How can an antibody grip a surface that mixes acidic side chains with exposed aromatic and aliphatic ones? The acids need polar partners to replace the water they lose, while the nonpolar patches need close packing. That is the problem posed by this site, mostly strands with flanking loops, on a cupin from Actinomycetota.

Target sequence: MAGVEARSFDTPDETRTPDKTKIDVVRMGTTSAARFAFEPGWKWSECIKPVAGTESCQSRHVGVAESGRMHIVHEDGTEQEIGPGQAYVIEPGHDAWVVGDEGFVGFEFESRAAEEYAKDGHVREALERRRNLAWIPA

Starting antibody Fv: VH: EVQLQESGAELVRPGTSVKMSCKAAGYTFTNYAIGWVKQRPGHGLEWIGDIYPGHDYINYNEKFKGKATLTADTSSSTAYMQLSSLTSEDSALYYCARIEYIGGRRFAYWGQGTLVTVSA VL: DIVMTQSPASLSASVGETVTITCRASENVKNKLTWYQQKQGKSPQLLVYNAANLAEGVPSRFSGSGSGTQFSLKINSLQPEDFGSYYCQHDFGKQRTFGTGTKLEIK

Structure prediction before any mutation:
């Protein structure tokens, strides 16, 4: 095992494409990192909720924004926007959307969102079967 | 330059409705939310609600649910507020304001206000 | 609901004086506190956000401080253009409540 591992998101181990979403995942031993790219018009409750099967995003996010702007609304009523150069923590229980006509790019580390957002079977059938299937981590 | 131009004063009867406008200029309308604020003499400022044009998001003060209706027309860069079932309590100056969120939520730019007078 | 109480309700002061206006929240609002100035016949103007961040273009004689339930706006060396009304506002949780206001008048 090398004492240093470095990976490029241009050669990811996995790419997942939920609606208006591209997630590039790199694995470095037991650690993973993901590049999230969201198109204009992206909103979690429209694009990810059908696949995730929860009323709001239940993933905790820790990351940094590279480009674009994202508006976050948390169930506790807090609202915040994140933009380029900001580090962020988003606690479970939120909705979010890309602001304006520029896409959002962020990088997240040790986040389960990549797995939750990228579940295979991203059509409405997968959402409708959520009640009867156990969640399976990637 | 960011500008918010509100519609003119309204003199209206109790029990009717009024719809006022807030036309935005100098920025991309769908990049920022618009908040509405009521000011009545002796009652200070009251937040009515926010709308995020183009993102299907409206957040109302519970006190104003059923009283105020917020809409926006992205093609004309105009936000609207309708007040229904007007009473004398609705006589006030109504502001729209552009909301900044990056670095903390605040009303950074304000319109000049729309005066609504409800008179029998 | 979180109640925002400003003190004093009105204040008379002379040009060159230093004044402090306070805002008390009935519950902890963390640093989610904003100050606005409203001159007679004009729209409100942003002064301070997040309790202590001075808005762009606001003179350095204004400063905000506090957290939780107790907040202050300090105006050093009052100028003629500083007279008017001052409002705090919290935006903690689902509420966006303004304080009761402070009218600053020339003595």
């Amino acid at each position: 095992m090398a004492g240093v591992e470095a990976r490029s998101f241009d050669t990811p181990d996995e790419t997942r494409t939920p609606d208006k979403t591209k997630i590039d995942v790199v694995r470095m031993g037991t650690t993973s990192a993901a590049r999230f790219a969201f198109e204009p018009g992206w909103k979690w409750s429209e694009c990810i909720k059908p696949v995730a099967g929860t009323e709001s995003c239940q993933s905790r996010h820790v990351g940094v924004a590279e480009s674009g702007r994202m508006h976050i609304v948390h169930e506790d009523g807090t609202e915040q926007e994140i933009g380029p150069g900001q580090a962020y923590v988003i606690e479970p229980g939120h909705d979010a959307w890309v602001v304006g006509d520029e896409g959002f790019v962020g990088f997240e580390f040790e986040s389960r969102a990549a797995e939750e957002y990228a579940k295979d079977g991203h059509v409405r059938e997968a959402l409708e079967r959520r009640r009867n299937l156990a969640w399976i981590p990637a | 330059e960011v500008q918010l131009q509100e519609s003119g004063a309204e003199l209206v009867r109790p029990g009717t409705s009024v719809k006022m406008s807030c036309k935005a200029a100098g920025y991309t309308f769908t990049n920022y939310a618009i908040g509405w604020v009521k000011q009545r003499p002796g009652h200070g400022l009251e937040w009515i609600g926010d709308i995020y044009p183009g993102h299907d998001y409206i957040n109302y003060n519970e006190k104003f649910k059923g009283k105020a209706t917020l809409t926006a027309d992205t093609s004309s860069s105009t936000a609207y507020m309708q007040l229904s079932s007007l009473t004398s309590e609705d006589s006030a100056l109504y502001y729209c304001a552009r909301i900044e969120y990056i670095g903390g939520r605040r009303f950074a730019y304000w319109g000049q206000g729309t005066l609504v007078t409800v008179s029998a | 609901d979180i109640v925002m109480t400003q003190s004093p309700a009105s204040l008379s002061a002379s040009v060159g004086e230093t004044v402090t206006i306070t805002c008390r929240a009935s519950e902890n609002v963390k640093n989610k506190l904003t100050w606005y100035q409203q001159k007679q016949g004009k729209s409100p103007q942003l002064l301070v956000y997040n309790a202590a961040n001075l808005a762009e273009g606001v003179p350095s004689r204004f400063s905000g401080s506090g957290s939780g339930t107790q907040f202050s706006l300090k105006i050093n060396s009052l100028q003629p253009e500083d007279f008017g009304s001052y409002y705090c506002q919290h935006d903690f949780g689902k509420q966006r409540t303004f304080g009761t206001g402070t009218k600053l008048e020339i003595k």

Antibody residues carry H: (heavy) or L: (light), numbered sequentially along each chain, and unprefixed residues are the target's. Each variant is built on, and compared with, the current lead, initially the starting antibody. All structures and binding effects are computed estimates that await experimental confirmation.

## Variant 1

Does H:H55W/L:R96T improve binding to the target?

Prediction: No, it makes binding far worse. In the lead, H:His55 of CDR-H2 rests on Trp97 and Val99 and makes a backbone hydrogen bond to Lys43, while L:Arg96 of CDR-L3 forms a salt bridge with Glu79. The variant has no reliable pose, so tryptophan's bulk and the lost charge are both only suspects.

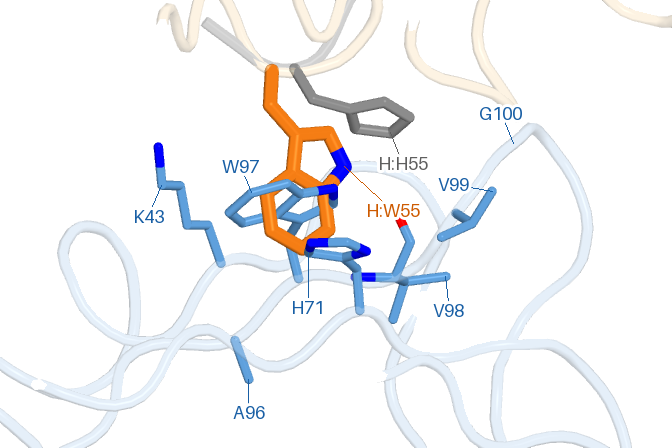
H:H55W overlaid on the earlier pose near Lys43, Trp97 and Val99, with the old side chain gray, the new one orange and target residues blue. Throughout, dashed lines are the polar contacts of just the one model drawn; a bond that most other predictions lack is treated as absent in the text.

## Variant 2

Is H:N31D/H:G103N predicted to strengthen or weaken binding?

Prediction: It strengthens binding and becomes the current lead. In CDR-H1, H:Asp31 stays against Val99 and trades a backbone hydrogen bond with Arg69 for a bond to the Gly100 backbone. In CDR-H3, H:Asn103 hydrogen-bonds to Gln86, where glycine had no steady contact. Elsewhere, H:Asn59 gains a bond to Glu79, while H:Tyr52 leaves Glu81 and H:Tyr32 stops packing on Arg69. The new polar contacts may explain the gain, but neither mutation can claim it alone.

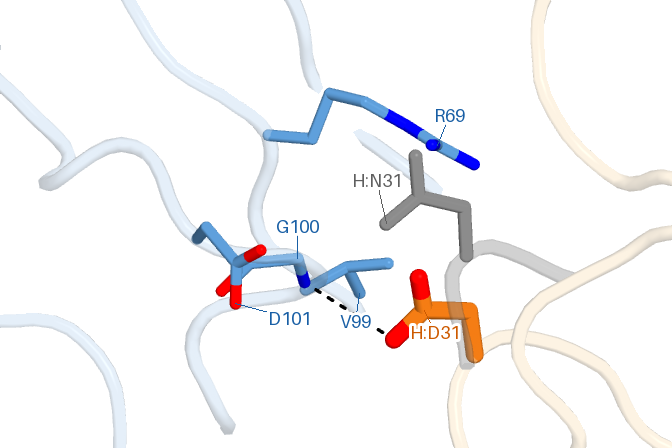
H:N31D beside Arg69, Val99 and Gly100.

## Variant 3

Does H:Y32N/L:R96S gain or lose affinity?

Prediction: Neither; affinity is roughly conserved, and the lead stays. H:Tyr32 hydrogen-bonds to Arg69, and L:Arg96 engages Glu79 and the Gly77 backbone. Their shorter replacements make no lasting contact, and H:Asn59 and H:Tyr101 also lose their bonds to Glu79. The contacts do not explain why this costs so little.

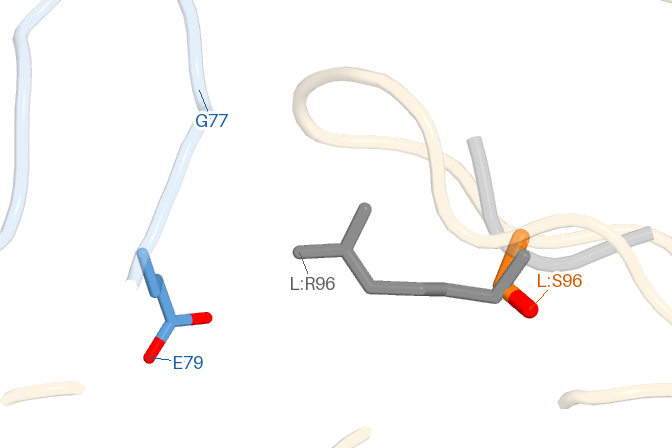
L:R96S near Gly77 and Glu79.

## Variant 4

Does H:Y52Q/L:K94S damage binding?

Prediction: It does, severely, and the lead is kept. H:Tyr52 in CDR-H2 lies against His71 and Trp97, and L:Lys94 in CDR-L3 lies along Asp76 and Gly77. No dependable pose emerges once both change. Losing an aromatic face, or a positive charge beside an acidic loop, could be responsible.

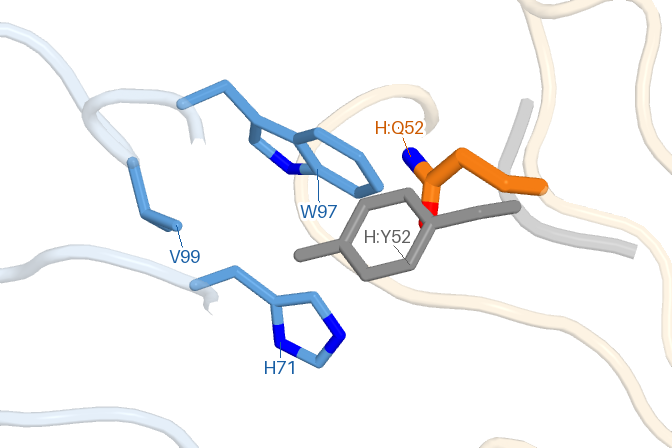
H:Y52Q overlaid on the earlier pose near His71, Trp97 and Val99.

## Variant 5

Does H:I102N improve binding?

Prediction: Yes, and it becomes the current lead. H:Ile102 in CDR-H3 packs against Glu81, whereas asparagine only grazes it. No new bond accounts for the gain, but a polar amide may be a better neighbor for a carboxylate than a hydrocarbon that screens it from water.

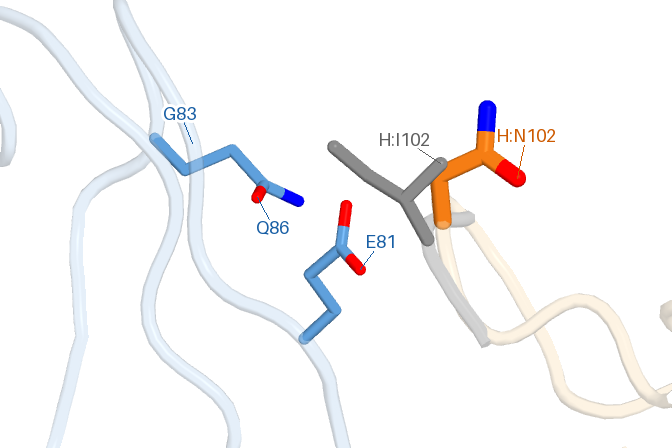
H:I102N near Glu81 and Gln86.

## Variant 6

Is H:Y52L/H:H55I/L:G93N/L:K94H expected to strengthen or weaken binding?

Prediction: It weakens binding greatly and is set aside. Branched side chains replace the rings of H:Tyr52 and H:His55 against Trp97. L:Gly93, which skims Asp76 through Thr78, grows larger, and histidine replaces the L:Lys94 that hydrogen-bonds to the Glu75 backbone. With two patches altered and no trustworthy pose, the cause stays open.

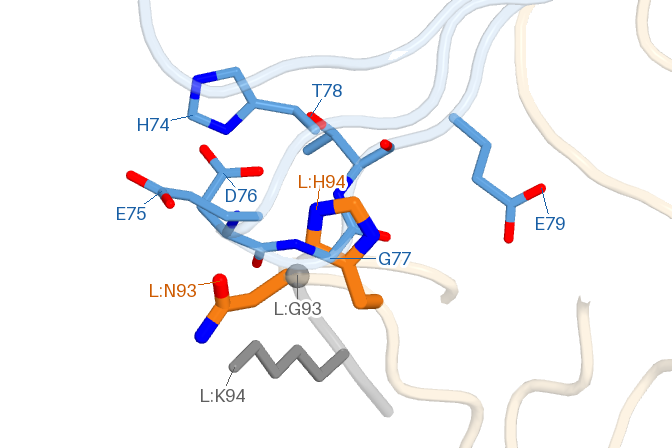
L:K94H/L:G93N overlaid on the earlier pose beside Glu75, Asp76, Gly77 and Thr78.

## Variant 7

Does H:D31P/H:Y101L gain or lose affinity?

Prediction: It loses a great deal, so the lead stands. Proline cannot reproduce the bond from H:Asp31 to Gly100, and it constrains the loop. Leucine lacks both the ring that H:Tyr101 sets against His71, Glu79 and Glu81 and the hydroxyl that can bond to Glu79. Either change might explain why no convincing pose forms.

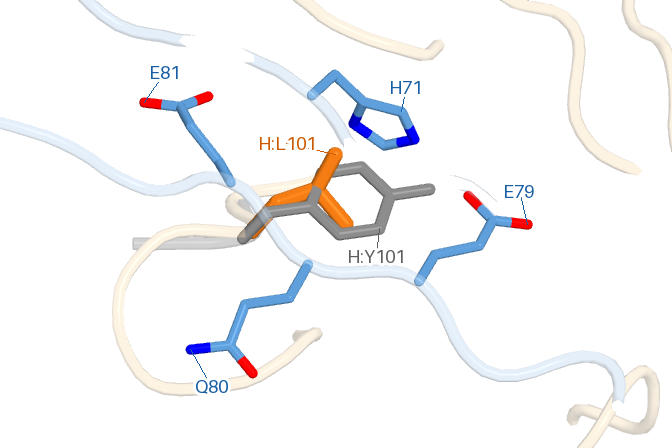
H:Y101L near His71, Glu79, Gln80 and Glu81.

## Variant 8

Does L:F92Y damage binding?

Prediction: It doesn't; binding is stable, and the lead is unchanged. Neither ring makes steady contact with the target from this CDR-L3 position, so the added hydroxyl apparently has nothing to offer the interface.

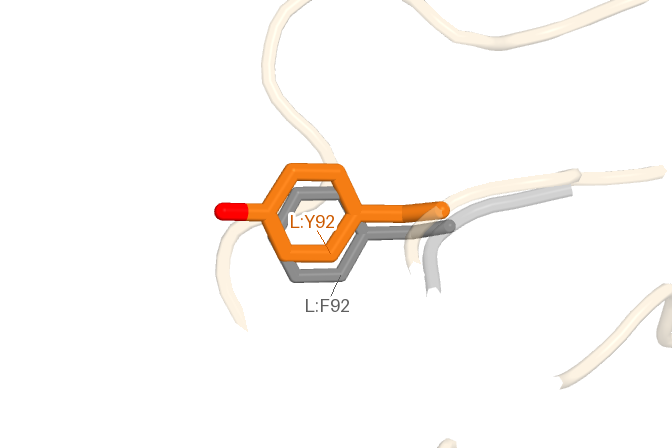
L:F92Y, with no target residue close enough to draw.

## Variant 9

Does H:D50A/H:Y52L/H:N59Q/H:Y101L improve binding?

Prediction: No, binding is far worse, and the lead remains. Removing H:Asp50 could ease repulsion from nearby Glu79. However, the variant also lengthens H:Asn59, a hydrogen-bond partner of Glu79, and removes both tyrosine rings that meet His71. No credible pose results, so any benefit from the charge change is hidden.

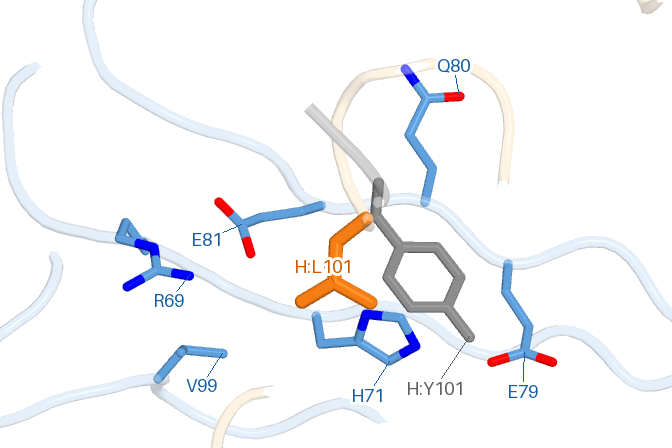
H:Y101L overlaid on the earlier pose near His71, Glu79 and Glu81.

## Variant 10

Is H:Y101F/L:K30G predicted to strengthen or weaken binding?

Prediction: It weakens binding and is not kept. H:Phe101 preserves the packing on His71, Glu79 and Glu81 but loses the hydrogen bond to Glu79, and H:Tyr32 loses its bond to Arg69. Position L:30 in CDR-L1 has no steady contact before or after, so the lost bonds are the likelier cause.

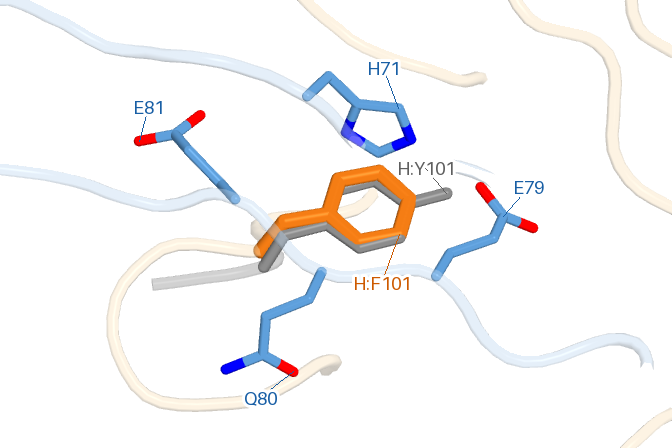
H:Y101F beside His71, Glu79, Gln80 and Glu81.

## Variant 11

Does H:A33S/H:Y57H/H:Y101F/H:G104E gain or lose affinity?

Prediction: It gains affinity and becomes the current lead. H:His57 in CDR-H2 keeps tyrosine's packing on Val73 and Trp97, and now also touches and hydrogen-bonds to Glu79. H:Phe101 gives up its own bond to Glu79 but packs on His71, Glu79 and Gln80, while its backbone bonds to Gln80 and to the Glu81 backbone. Positions H:33 and H:104 still make no steady contact. Histidine may be taking over the missing hydroxyl's job, which would reconcile this result with variant 10, though no mutation is isolated.

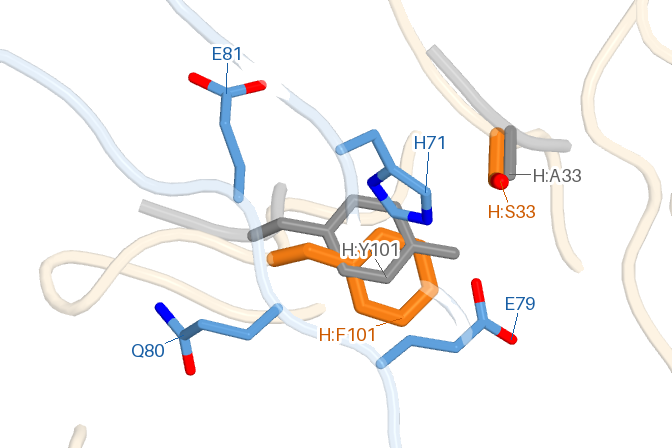
H:Y101F/H:A33S near His71, Glu79, Gln80 and Glu81.

## Variant 12

Does H:Y52R damage binding?

Prediction: It does; binding suffers, and the lead is retained. Arginine still packs on Trp97 but replaces tyrosine's packing on His71 with a hydrogen bond. This single mutation suggests that an aromatic face against both target rings is worth more than the new bond.

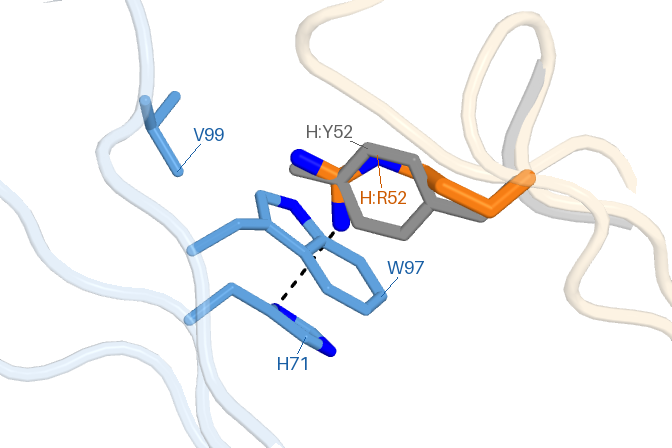
H:Y52R beside His71, Trp97 and Val99.

## Variant 13

Does H:N103G improve binding?

Prediction: No, it's roughly neutral, so H:Asn103 stays. In this lead, the asparagine only brushes Gln80 and Gln86, and glycine still brushes Gln80. H:Phe101 meanwhile exchanges its backbone bond to Gln80 for packing on Glu81. The asparagine seems to contribute little in this setting.

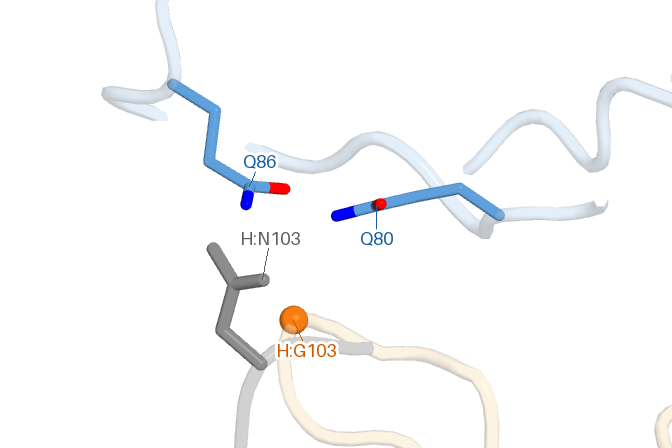
H:N103G near Gln80 and Gln86.

## Variant 14

Is L:K30G expected to strengthen or weaken binding?

Prediction: Neither; binding stays about the same, as does the lead. Lysine and glycine both lack steady target contacts here. Although the lead has since changed, this supports tracing the loss in variant 10 to H:Y101F.

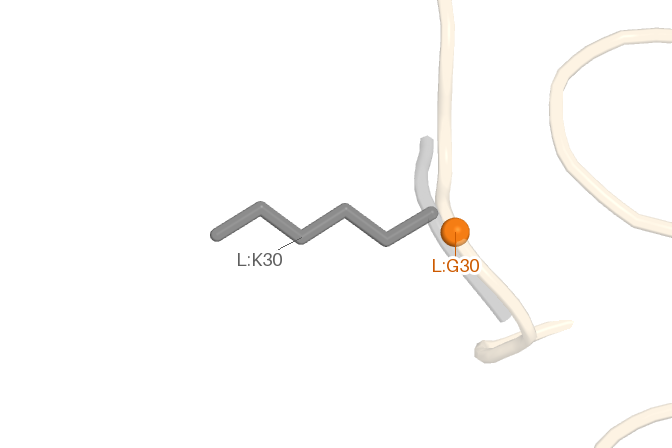
L:K30G, with no target residue near enough to show.

## Variant 15

Does H:Y52R/L:K94R gain or lose affinity?

Prediction: It loses heavily, leaving no reliable pose, and the lead holds. The H:Tyr52 ring is again removed from His71 and Trp97, and arginine replaces L:Lys94 along Asp76 and Gly77. Since H:Y52R alone does less harm, L:K94R probably adds to the damage despite conserving charge, perhaps through its broader tip.

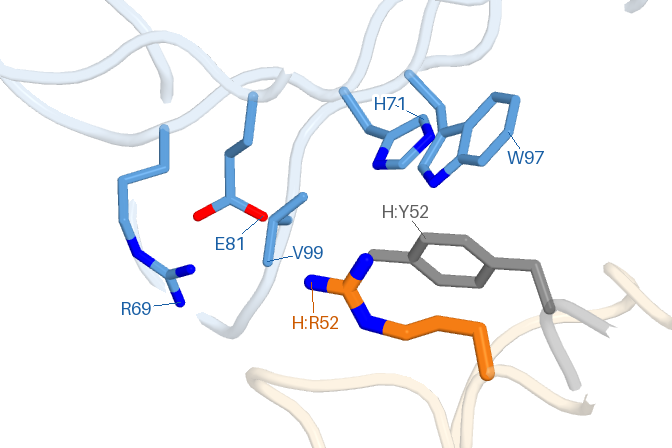
H:Y52R overlaid on the earlier pose near His71, Trp97 and Val99.

## Variant 16

Does H:D31E/H:H55K/L:G93A/L:R96Y damage binding?

Prediction: It does, and the lead is kept. H:Glu31 retains the salt bridge that aspartate now makes with Arg69, and the packing on Val99, but merely rests on Gly100 without bonding to it. H:Lys55 preserves the contacts with Lys43 and Trp97. L:Ala93 loses glycine's faint contacts, and L:Tyr96 loses the salt bridge to Glu79. Because variant 3 tolerates losing that bridge, it is unlikely to be the whole explanation.

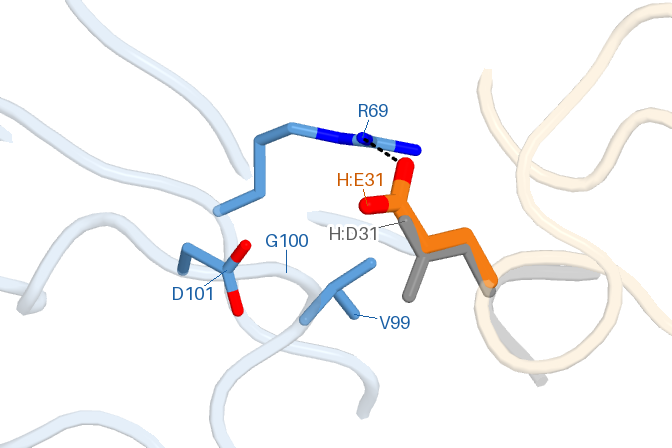
H:D31E beside Arg69, Val99 and Gly100.

## What the target asks of a binder

The best design overall is variant 11, carrying H:N31D/H:A33S/H:Y57H/H:Y101F/H:I102N/H:G103N/H:G104E and the original light chain. It has a confidently modelled interface and is predicted to bind far better than the start.

Final sequence: VH: EVQLQESGAELVRPGTSVKMSCKAAGYTFTDYSIGWVKQRPGHGLEWIGDIYPGHDHINYNEKFKGKATLTADTSSSTAYMQLSSLTSEDSALYYCARIEFNNERRFAYWGQGTLVTVSA VL: DIVMTQSPASLSASVGETVTITCRASENVKNKLTWYQQKQGKSPQLLVYNAANLAEGVPSRFSGSGSGTQFSLKINSLQPEDFGSYYCQHDFGKQRTFGTGTKLEIK

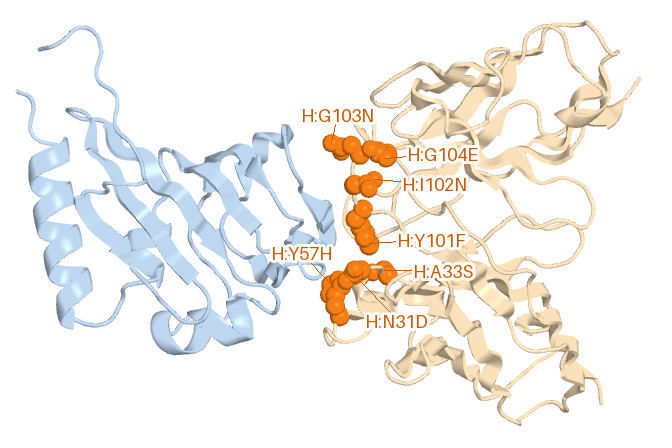
The final complex, with the target pale blue, the binder pale orange and side chains that differ from the start as orange spheres.

The predictions favor rings against the target's His71, Val73 and Trp97: tyrosine at H:52, histidine at H:55 and H:57, and phenylalanine at H:101, whose backbone also bonds to Gln80 and Glu81. Only H:52 is tested alone, and phenylalanine fares well only in the variant that also brings H:His57.

Around these rings, the predictions favor polar partners. H:Asp31 meets Arg69 and Gly100, while H:His57, H:Asn59 and L:Arg96 surround Glu79, though the arginine appears replaceable. Asparagine beats isoleucine at H:102 near Glu81, and L:Lys94 is best left along Asp76 and Gly77. The changes tried at L:30, L:92 and H:103 matter little on their own.

Avoid replacing the rings at H:52 or H:101 with nonaromatic side chains, since every variant that does so is predicted to bind worse, and avoid removing the H:101 hydroxyl without giving Glu79 another partner.